Q: What is the target, and where does the binder sit?

A: It is a CdiI immunity protein domain-containing protein from Acinetobacter, possibly just one domain of it. The site spans several strands and nearby loops, including the amino terminus. All structures and binding effects here are computed predictions, not experimental measurements.

Q: The target sequence is: MGIAIIIYNKQDDIKSFYLGSFSAFFSQINGAKLENMPVFRDLIDNSNNENDFFIENIDLIKFIDEITQLLESYDSIYLSENLRLSLQDFLLFVNGKILDEYKLLIS

The starting design, a 93-residue minibinder, is: SKIGKKAVRLIIKAAFEGKIKKPSDEVLKLFKKVKELAGEEERKKAFKEYFEKNPNVKLYFKDDESEFEEILEYLAKKENYDEIIKGIEKIFN

This is the structural model for those sequences.
């Protein structure tokens, strides 16, 4: 099944960012070194250990910082063009937003 | 259950892709309608139509038809609905 970032507020500002198939996404993320990316690391660890994708509210500020670092690092070479573009589109969407008003679901 | 969690997640994705103001309200209406159907095949078809009406939702299952079929078979069974509704409510309060 496919995986996406879904970000929403209480009203109507809802957007999804498709990350690809479950297997392709985790294969790419496992190829990248995530030493300073605890939100991404927790996502991978929960996937590998429990066989289910974990759905929860994620620290949005920290998640944004981790994505920014990943896209700026050499480790971005492990990501497909489509995945990089989706992550860039997500960063563009959240830029200038009042983050306290938004929730994030990765599913 | 594992397949039940996947069913909940697909329903939630479908509601968000439909840009519904209160996704929990849409989902509860869907289950109320589907419970009125006489048999498992009718309920399975109703959920299939619900998921397939939106091209953005199709992206989530287009490459895994066997898993999609398992989800539909799970959703066809009314005895599973309390678990699914509880999972949905956990996400939306």
């Amino acid at each position: 099944m496919g995986i996406a970032i879904i970000i929403y507020n209480k009203q109507d500002d809802i957007k999804s960012f498709y990350l690809g198939s479950f297997s392709a996404f985790f294969s790419q993320i496992n190829g990248a070194k995530l030493e300073n990316m605890p939100v991404f690391r927790d996502l991978i660890d929960n996937s590998n250990n429990e066989n289910d994708f974990f759905i929860e509210n994620i620290d949005l500020i920290k998640f944004i910082d981790e994505i920014t670092q990943l896209l700026e690092s050499y480790d971005s070479i492990y990501l497909s063009e489509n995945l990089r573009l989706s992550l860039q589109d997500f960063l563009l969407f959240v830029n200038g937003k009042i983050l306290d008003e938004y929730k994030l679901l990765i599913s | 259950s594992k397949i039940g969690k996947k069913a909940v997640r697909l329903i939630i994705k479908a509601a968000f892709e439909g840009k519904i103001k209160k996704p929990s309200d849409e989902v509860l209406k869907l289950f109320k309608k589907v419970k009125e159907l006489a048999g498992e095949e009718e309920r399975k078809k109703a959920f299939k139509e619900y998921f397939e009406k939106n091209p953005n939702v199709k992206l989530y299952f287009k490459d895994d038809e066997s898993e999609f079929e398992e989800i539909l078979e799970y959703l066809a069974k009314k005895e599973n609905y309390d678990e699914i509704i509880k999972g949905i409510e956990k996400i939306f309060n």

The first variant carries F16G and L59I. Binder F16, in helix 1, rests against target I6, Y8 and I14. Binder L59, in helix 4, contacts target Y18 and hydrogen-bonds to it through its backbone. Is predicted binding tightened or loosened?

A: Tightened, by the look of the model, so this becomes the incumbent, the design that further substitutions build on. The binder shifts, G16 makes a backbone-to-backbone hydrogen bond with target S16, and I59 stays against target Y18 without the bond. Binder I12 and F92 now reach target I6 and Y8, respectively. Removing the ring may let helix 1 approach the strand, though neither substitution is isolated.

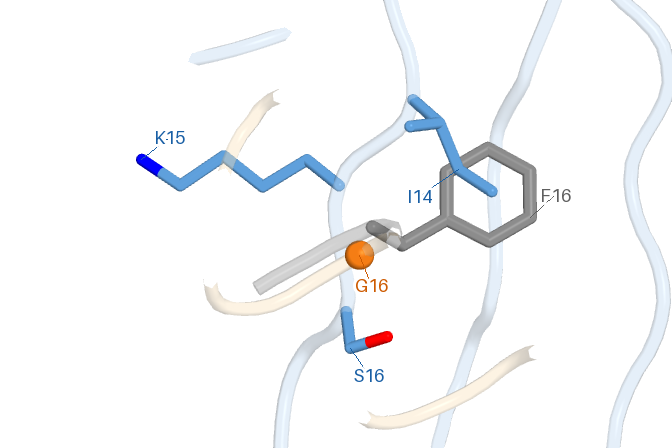
F16G near target I14, K15 and S16, with the old binder laid onto the new pose, the old side chain gray, the new residue orange and the target blue. Throughout, dashed lines are the polar contacts of just the one model drawn; the text counts only contacts that most of the models share.

Q: I20N and K62E change loop residues. I20 grazes target D12 and I14, while K62 has no lasting contact. Would they help or hurt the modelled interaction?

A: Hurt, so the incumbent stays. Neither new residue holds onto the target. Despite some gains elsewhere, binder E67 and I91 lose hydrogen bonds to target M1 and Y8. Contacts at the substituted positions don't explain the result.

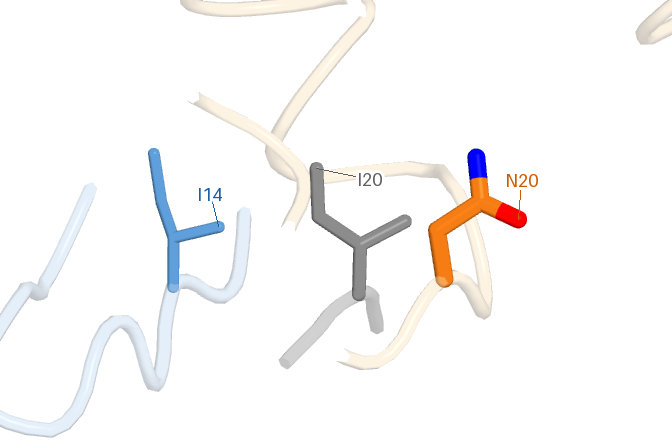
I20N beside target I14.

Q: Take A15L and I59L. A15, in helix 1, brushes target I14, and I59 leans on target Y18. Does the pair give better predicted affinity than the incumbent has?

A: No, much poorer predicted affinity. L15 still only brushes target I14, and L59 regains the backbone bond to target Y18. But the binder moves, losing contacts with target M1 and S16. Extra bulk at 15 may displace helix 1, though the reversal at 59 could contribute.

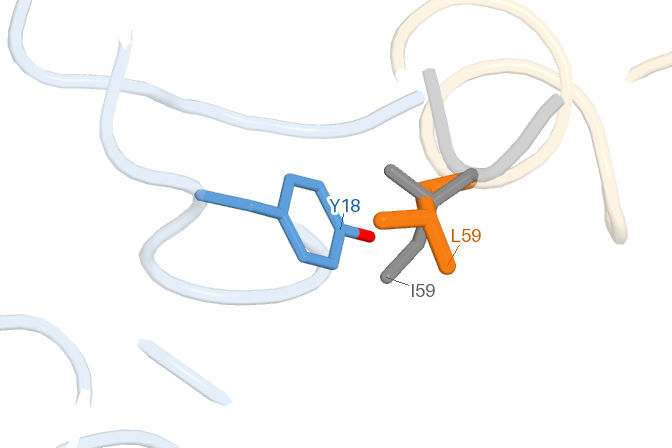
I59L beside target Y18.

Q: Next come K13F and K19G. K13, in helix 1, hydrogen-bonds to the backbones of target G2 and S107, and through its own backbone to target S16. Loop residue K19 lies against the like-charged target K15. Is predicted binding left intact?

A: No, it is predicted to be badly impaired, and the binder cannot be reliably placed. Phenylalanine cannot donate lysine's side-chain hydrogen bonds, which probably outweighs any relief of repulsion at 19.

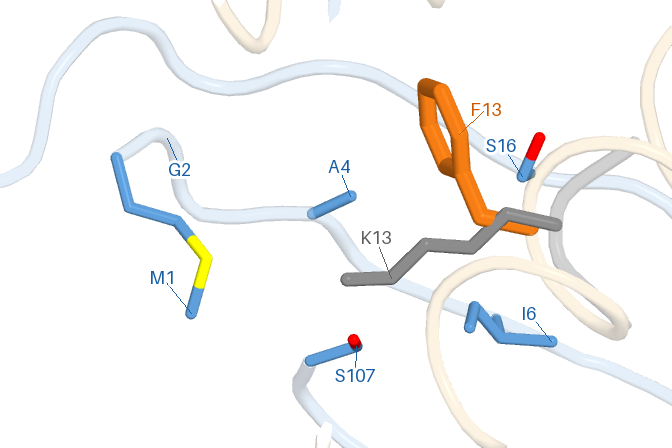
K13F among target G2, S16 and S107.

Q: How do A15R and K19V change expected affinity? A15 only skims target I14, and K19 adjoins target K15.

A: They probably lower it sharply, and no dependable complex is modelled. Arginine may crowd position 15, as leucine may have, or the lysine's contact may be useful despite its charge.

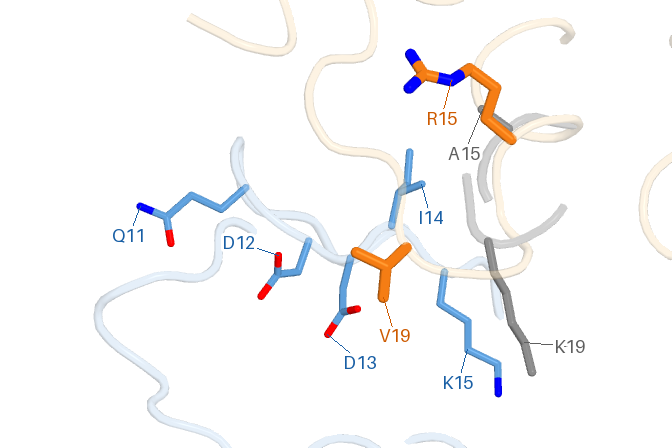
K19V and A15R laid onto the earlier pose, near target D12, I14 and K15.

Q: Consider P23L with Y60R. P23, in helix 2, touches target I14. Y60, in helix 4, lies against target G2, A4 and Y18, sharing a backbone hydrogen bond with that glycine. Is this variant likely to gain or lose affinity?

A: It is predicted to lose a great deal, with its position unresolved. A flexible, charged arginine probably suits this patch less than a flat ring does, and losing proline may also disturb helix 2.

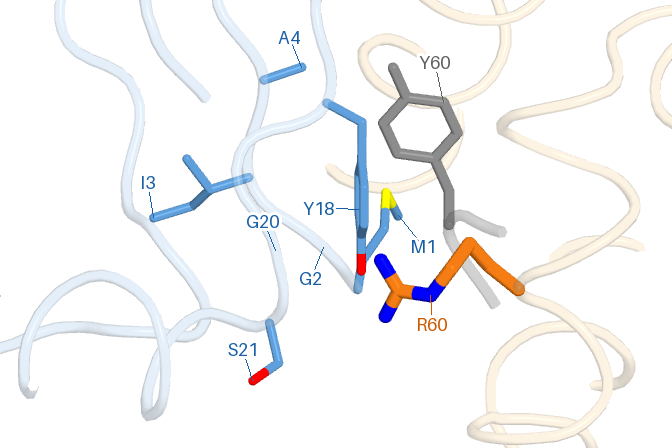
Y60R laid onto the earlier pose, near target G2, A4 and Y18.

Q: R9L and K13H both alter helix 1. R9 bonds to the backbone of target N51 and touches target F54, while K13 links target G2 and S107. Is modelled binding tightened or loosened?

A: Greatly loosened, going by the prediction, which finds no convincing arrangement. Leucine has no side-chain donor and histidine lacks lysine's reach, so either could be responsible.

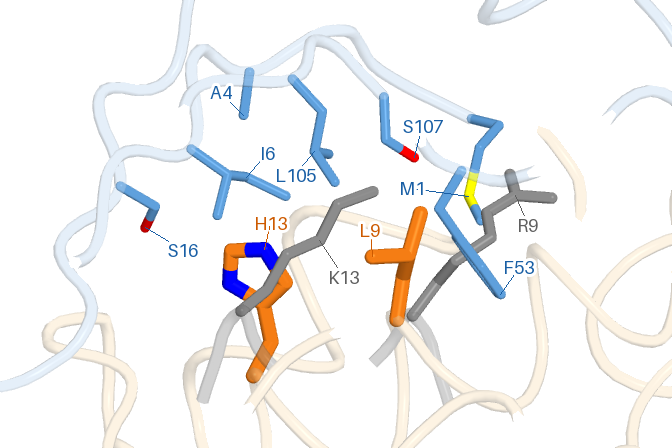
R9L and K13H near target M1, F53 and S107.

Q: Would I12V with K13M help or hurt? I12, in helix 1, meets target I6, alongside K13's bonds to target G2 and S107.

A: They are predicted to hurt severely, leaving no trustworthy contacts to read. Methionine is roughly lysine's shape without the charged amine, which suggests that group matters, though shortening I12 may also cost packing.

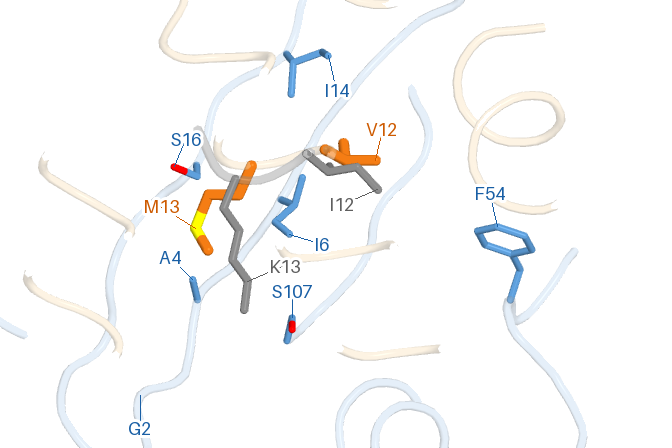
K13M and I12V near target G2, I6 and S107.

Q: K13R changes that same lysine, and comes with I91V in helix 6. I91 touches target F54 and bonds through its backbone to target Y8. Is computed affinity better than the incumbent's?

A: No, computed affinity is far poorer, and the binding mode is uncertain. Arginine keeps the charge, but its broad tip may not fit where lysine's small amine does. This variant alone cannot separate that from I91V.

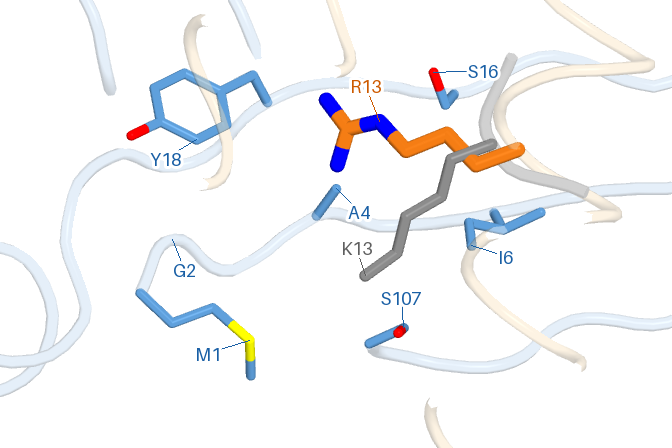
K13R among target G2, S16 and S107.

Q: Do I12V and Y60M leave binding intact? I12 contacts target I6, and Y60 covers target G2, A4 and Y18.

A: No, the model predicts a large loss and settles on no clear placement. Methionine is hydrophobic but lacks a flat face, so greasiness may not suffice at 60. I12V remains a possible contributor.

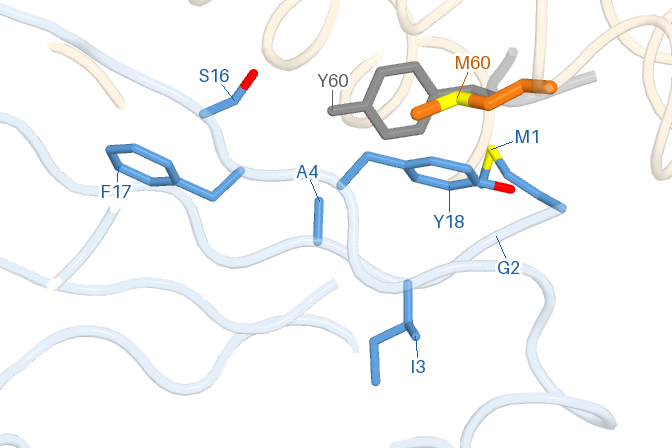
Y60M near target G2, A4 and Y18.

Q: How do K22V and Y60F change predicted affinity? Loop residue K22 just reaches target Q11, and Y60 occupies the patch beside target Y18.

A: They probably lower it, though the modelled complex holds together. V22 makes no sustained contact, while F60 keeps tyrosine's packing and backbone bond. A ring appears to preserve the fit, but the contacts don't show why the variant falls behind.

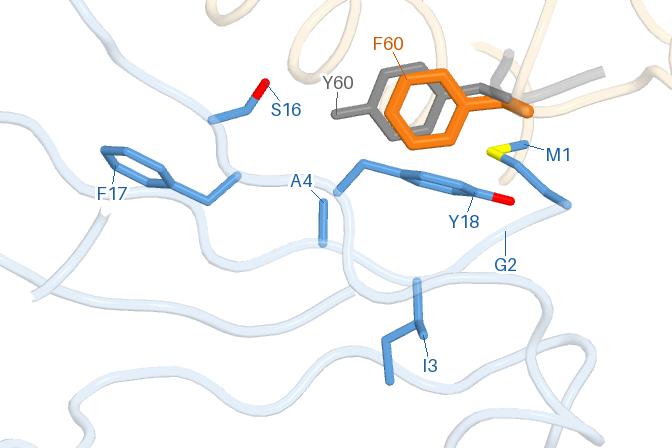
Y60F near target G2, A4 and Y18.

Q: Assess Y60P with E67L. Y60 bonds to the backbone of target G2, and E67, in helix 5, to that of target M1. Is a gain or loss of affinity expected?

A: A heavy loss is expected, with no credible docking. Proline lacks both the aromatic ring and a backbone NH, and leucine cannot accept glutamate's hydrogen bond. Both could undo the hold on the target's amino terminus.

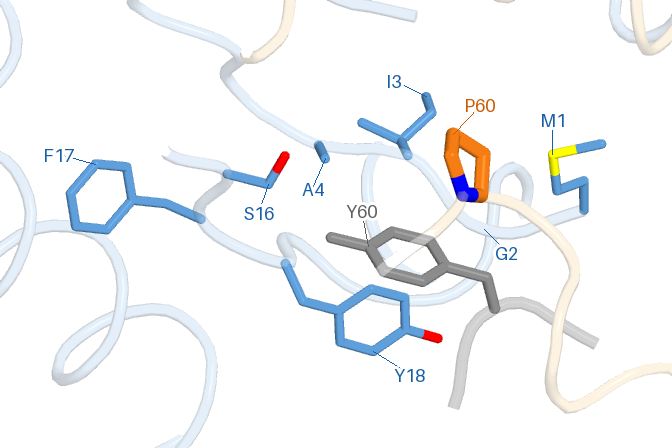
Y60P laid onto the earlier pose, near target M1, G2 and Y18.

Q: Y60V replaces the ring lying on target G2, A4 and Y18, while N93W changes the binder's last residue, which has no regular target partner. Is predicted binding tightened or loosened?

A: Much loosened, the model suggests, and the interface is undefined. Valine is probably too short to cover the patch, although an effect of the tryptophan cannot be excluded.

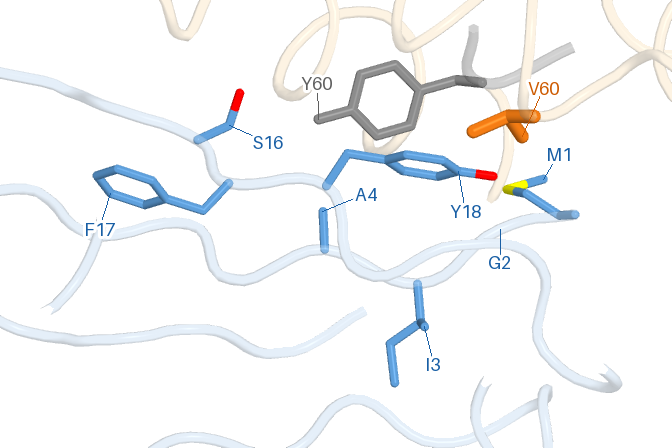
Y60V near target G2, A4 and Y18.

Q: Now I20N is paired with I91V. I20 lightly touches target D12 and I14, and I91 contacts target F54 and bonds to target Y8. Would they help or hurt?

A: They are predicted to help greatly, and both join F16G and L59I in a new incumbent. N20 has no lasting contact. V91 keeps the backbone bond and nestles against both target Y8 and F54. Binder I12 also reaches target F54, and the backbone of binder S24 bonds to target D12. The smaller valine may allow closer seating, while asparagine may let the loop adjust. Neither earns sole credit, but the result points to K62E and K13R as the likelier problems in the earlier pairings.

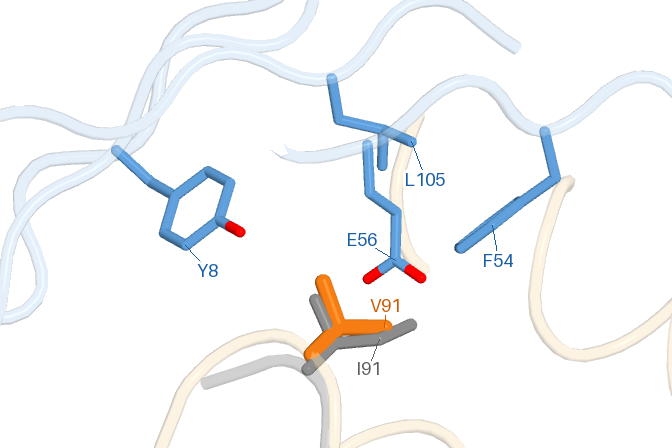
I91V near target Y8, F54, E56 and L105.

Q: I59V and E67K alter the contact with target Y18 and the bond to target M1's backbone, respectively. Do they give better predicted affinity than the new incumbent has?

A: No, far poorer in the prediction. V59 still meets target Y18, but K67 bonds to target N51 instead, and binder R9 loses its links to target M1, N51 and S107. The added positive charge may displace R9, though valine could share the blame.

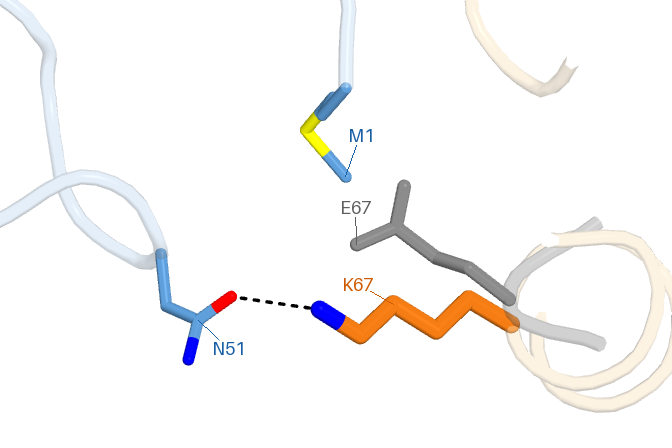
E67K near target M1 and N51.

Q: Do K13M and Y60R leave binding intact? K13 now lies against target M1, I6 and S107 besides making its hydrogen bonds, and Y60 still covers target G2, A4 and Y18.

A: No, predicted binding suffers greatly, and no reliable complex emerges. Both original residues engage target G2, and the improved incumbent apparently cannot make up for losing the amine and the ring together.

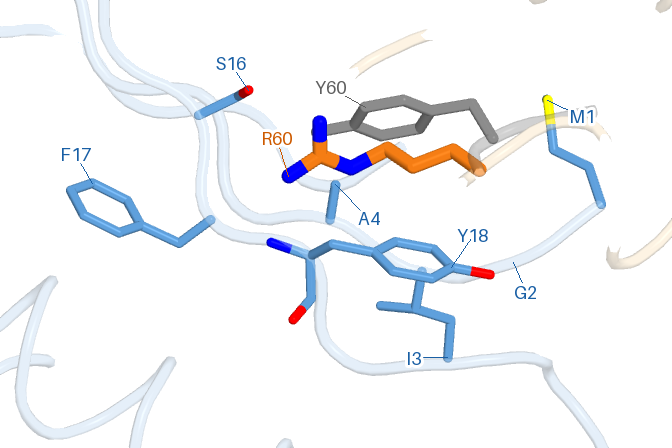
Y60R near target G2, A4 and Y18.

Q: How do G16F and S24D change computed affinity? G16 shares a backbone bond with target S16, and S24, in helix 2, bonds to target D12 through both backbone and side chain.

A: They probably lower it, according to the model. The binder shifts, F16 lands on target Y8 and L105, and the backbone bonds from positions 13 and 16 to target S16 disappear. D24 loses hold of target D12. The ring may push helix 1 off the strand, and the two aspartates may repel each other.

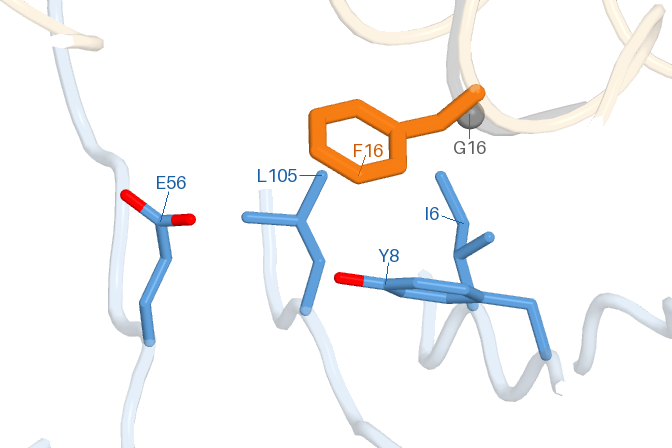
G16F near target I6, Y8, E56 and L105, with the old binder laid onto the new pose.

Q: Assess K6N with I59V. K6, in helix 1, rests on target N51, and I59 on target Y18. Is the variant likely to gain or lose affinity?

A: It is predicted to lose substantially. N6 only grazes target M1. V59 keeps its contact and adds a backbone bond to target Y18, but binder D25 and V91 lose theirs to target D12 and Y8. Both variants containing I59V fare badly, hinting that isoleucine's extra carbon helps seat the binder, though neither isolates it.

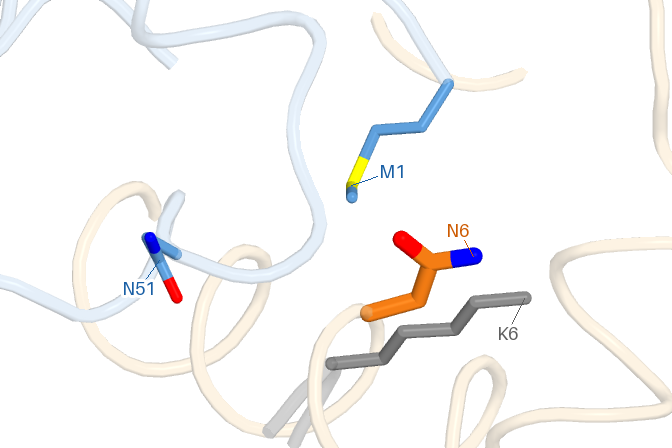
K6N near target M1 and N51.

Q: Which design is best overall?

A: The one carrying F16G, I20N, L59I and I91V, which is predicted to bind far better than the start and has a confidently modelled interface. Its sequence is: SKIGKKAVRLIIKAAGEGKNKKPSDEVLKLFKKVKELAGEEERKKAFKEYFEKNPNVKIYFKDDESEFEEILEYLAKKENYDEIIKGIEKVFN

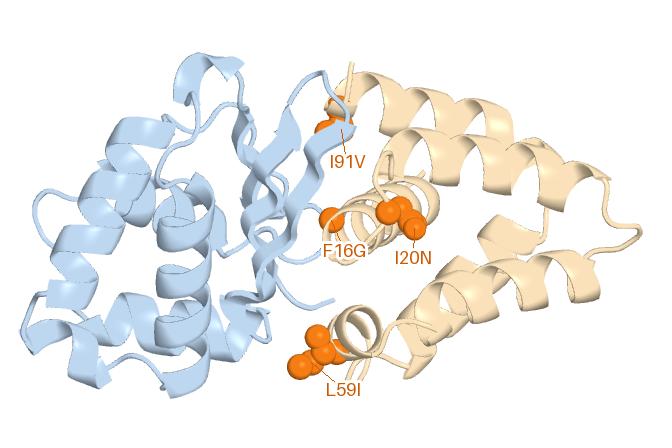
The whole final complex, with the target pale blue, the binder pale orange and side chains that differ from the start as orange spheres.

Q: What does this target want from a binder?

A: The predictions favor hydrogen bonds to its exposed backbone, surrounded by close packing. Substitutions come in pairs, so individual preferences are inferences. The clearest are lysine at binder position 13, linking target G2 and S107, and an aromatic ring at 60, preferably tyrosine, over target G2, A4 and Y18. Binder R9 adds bonds to the target loop around N51, E67 to target M1, and S24 to target D12.

They also favor compact residues where the fit is close: glycine at 16 by target S16, alanine at 15, and valine at 91 against target Y8 and F54, accompanied by asparagine at 20. Isoleucines at 12 and 59 supply hydrophobic contact. The predictions disfavor replacing K13, even with arginine, removing the ring at 60, adding bulk at 15 or 16, and placing negative charge at 24 or positive charge at 67.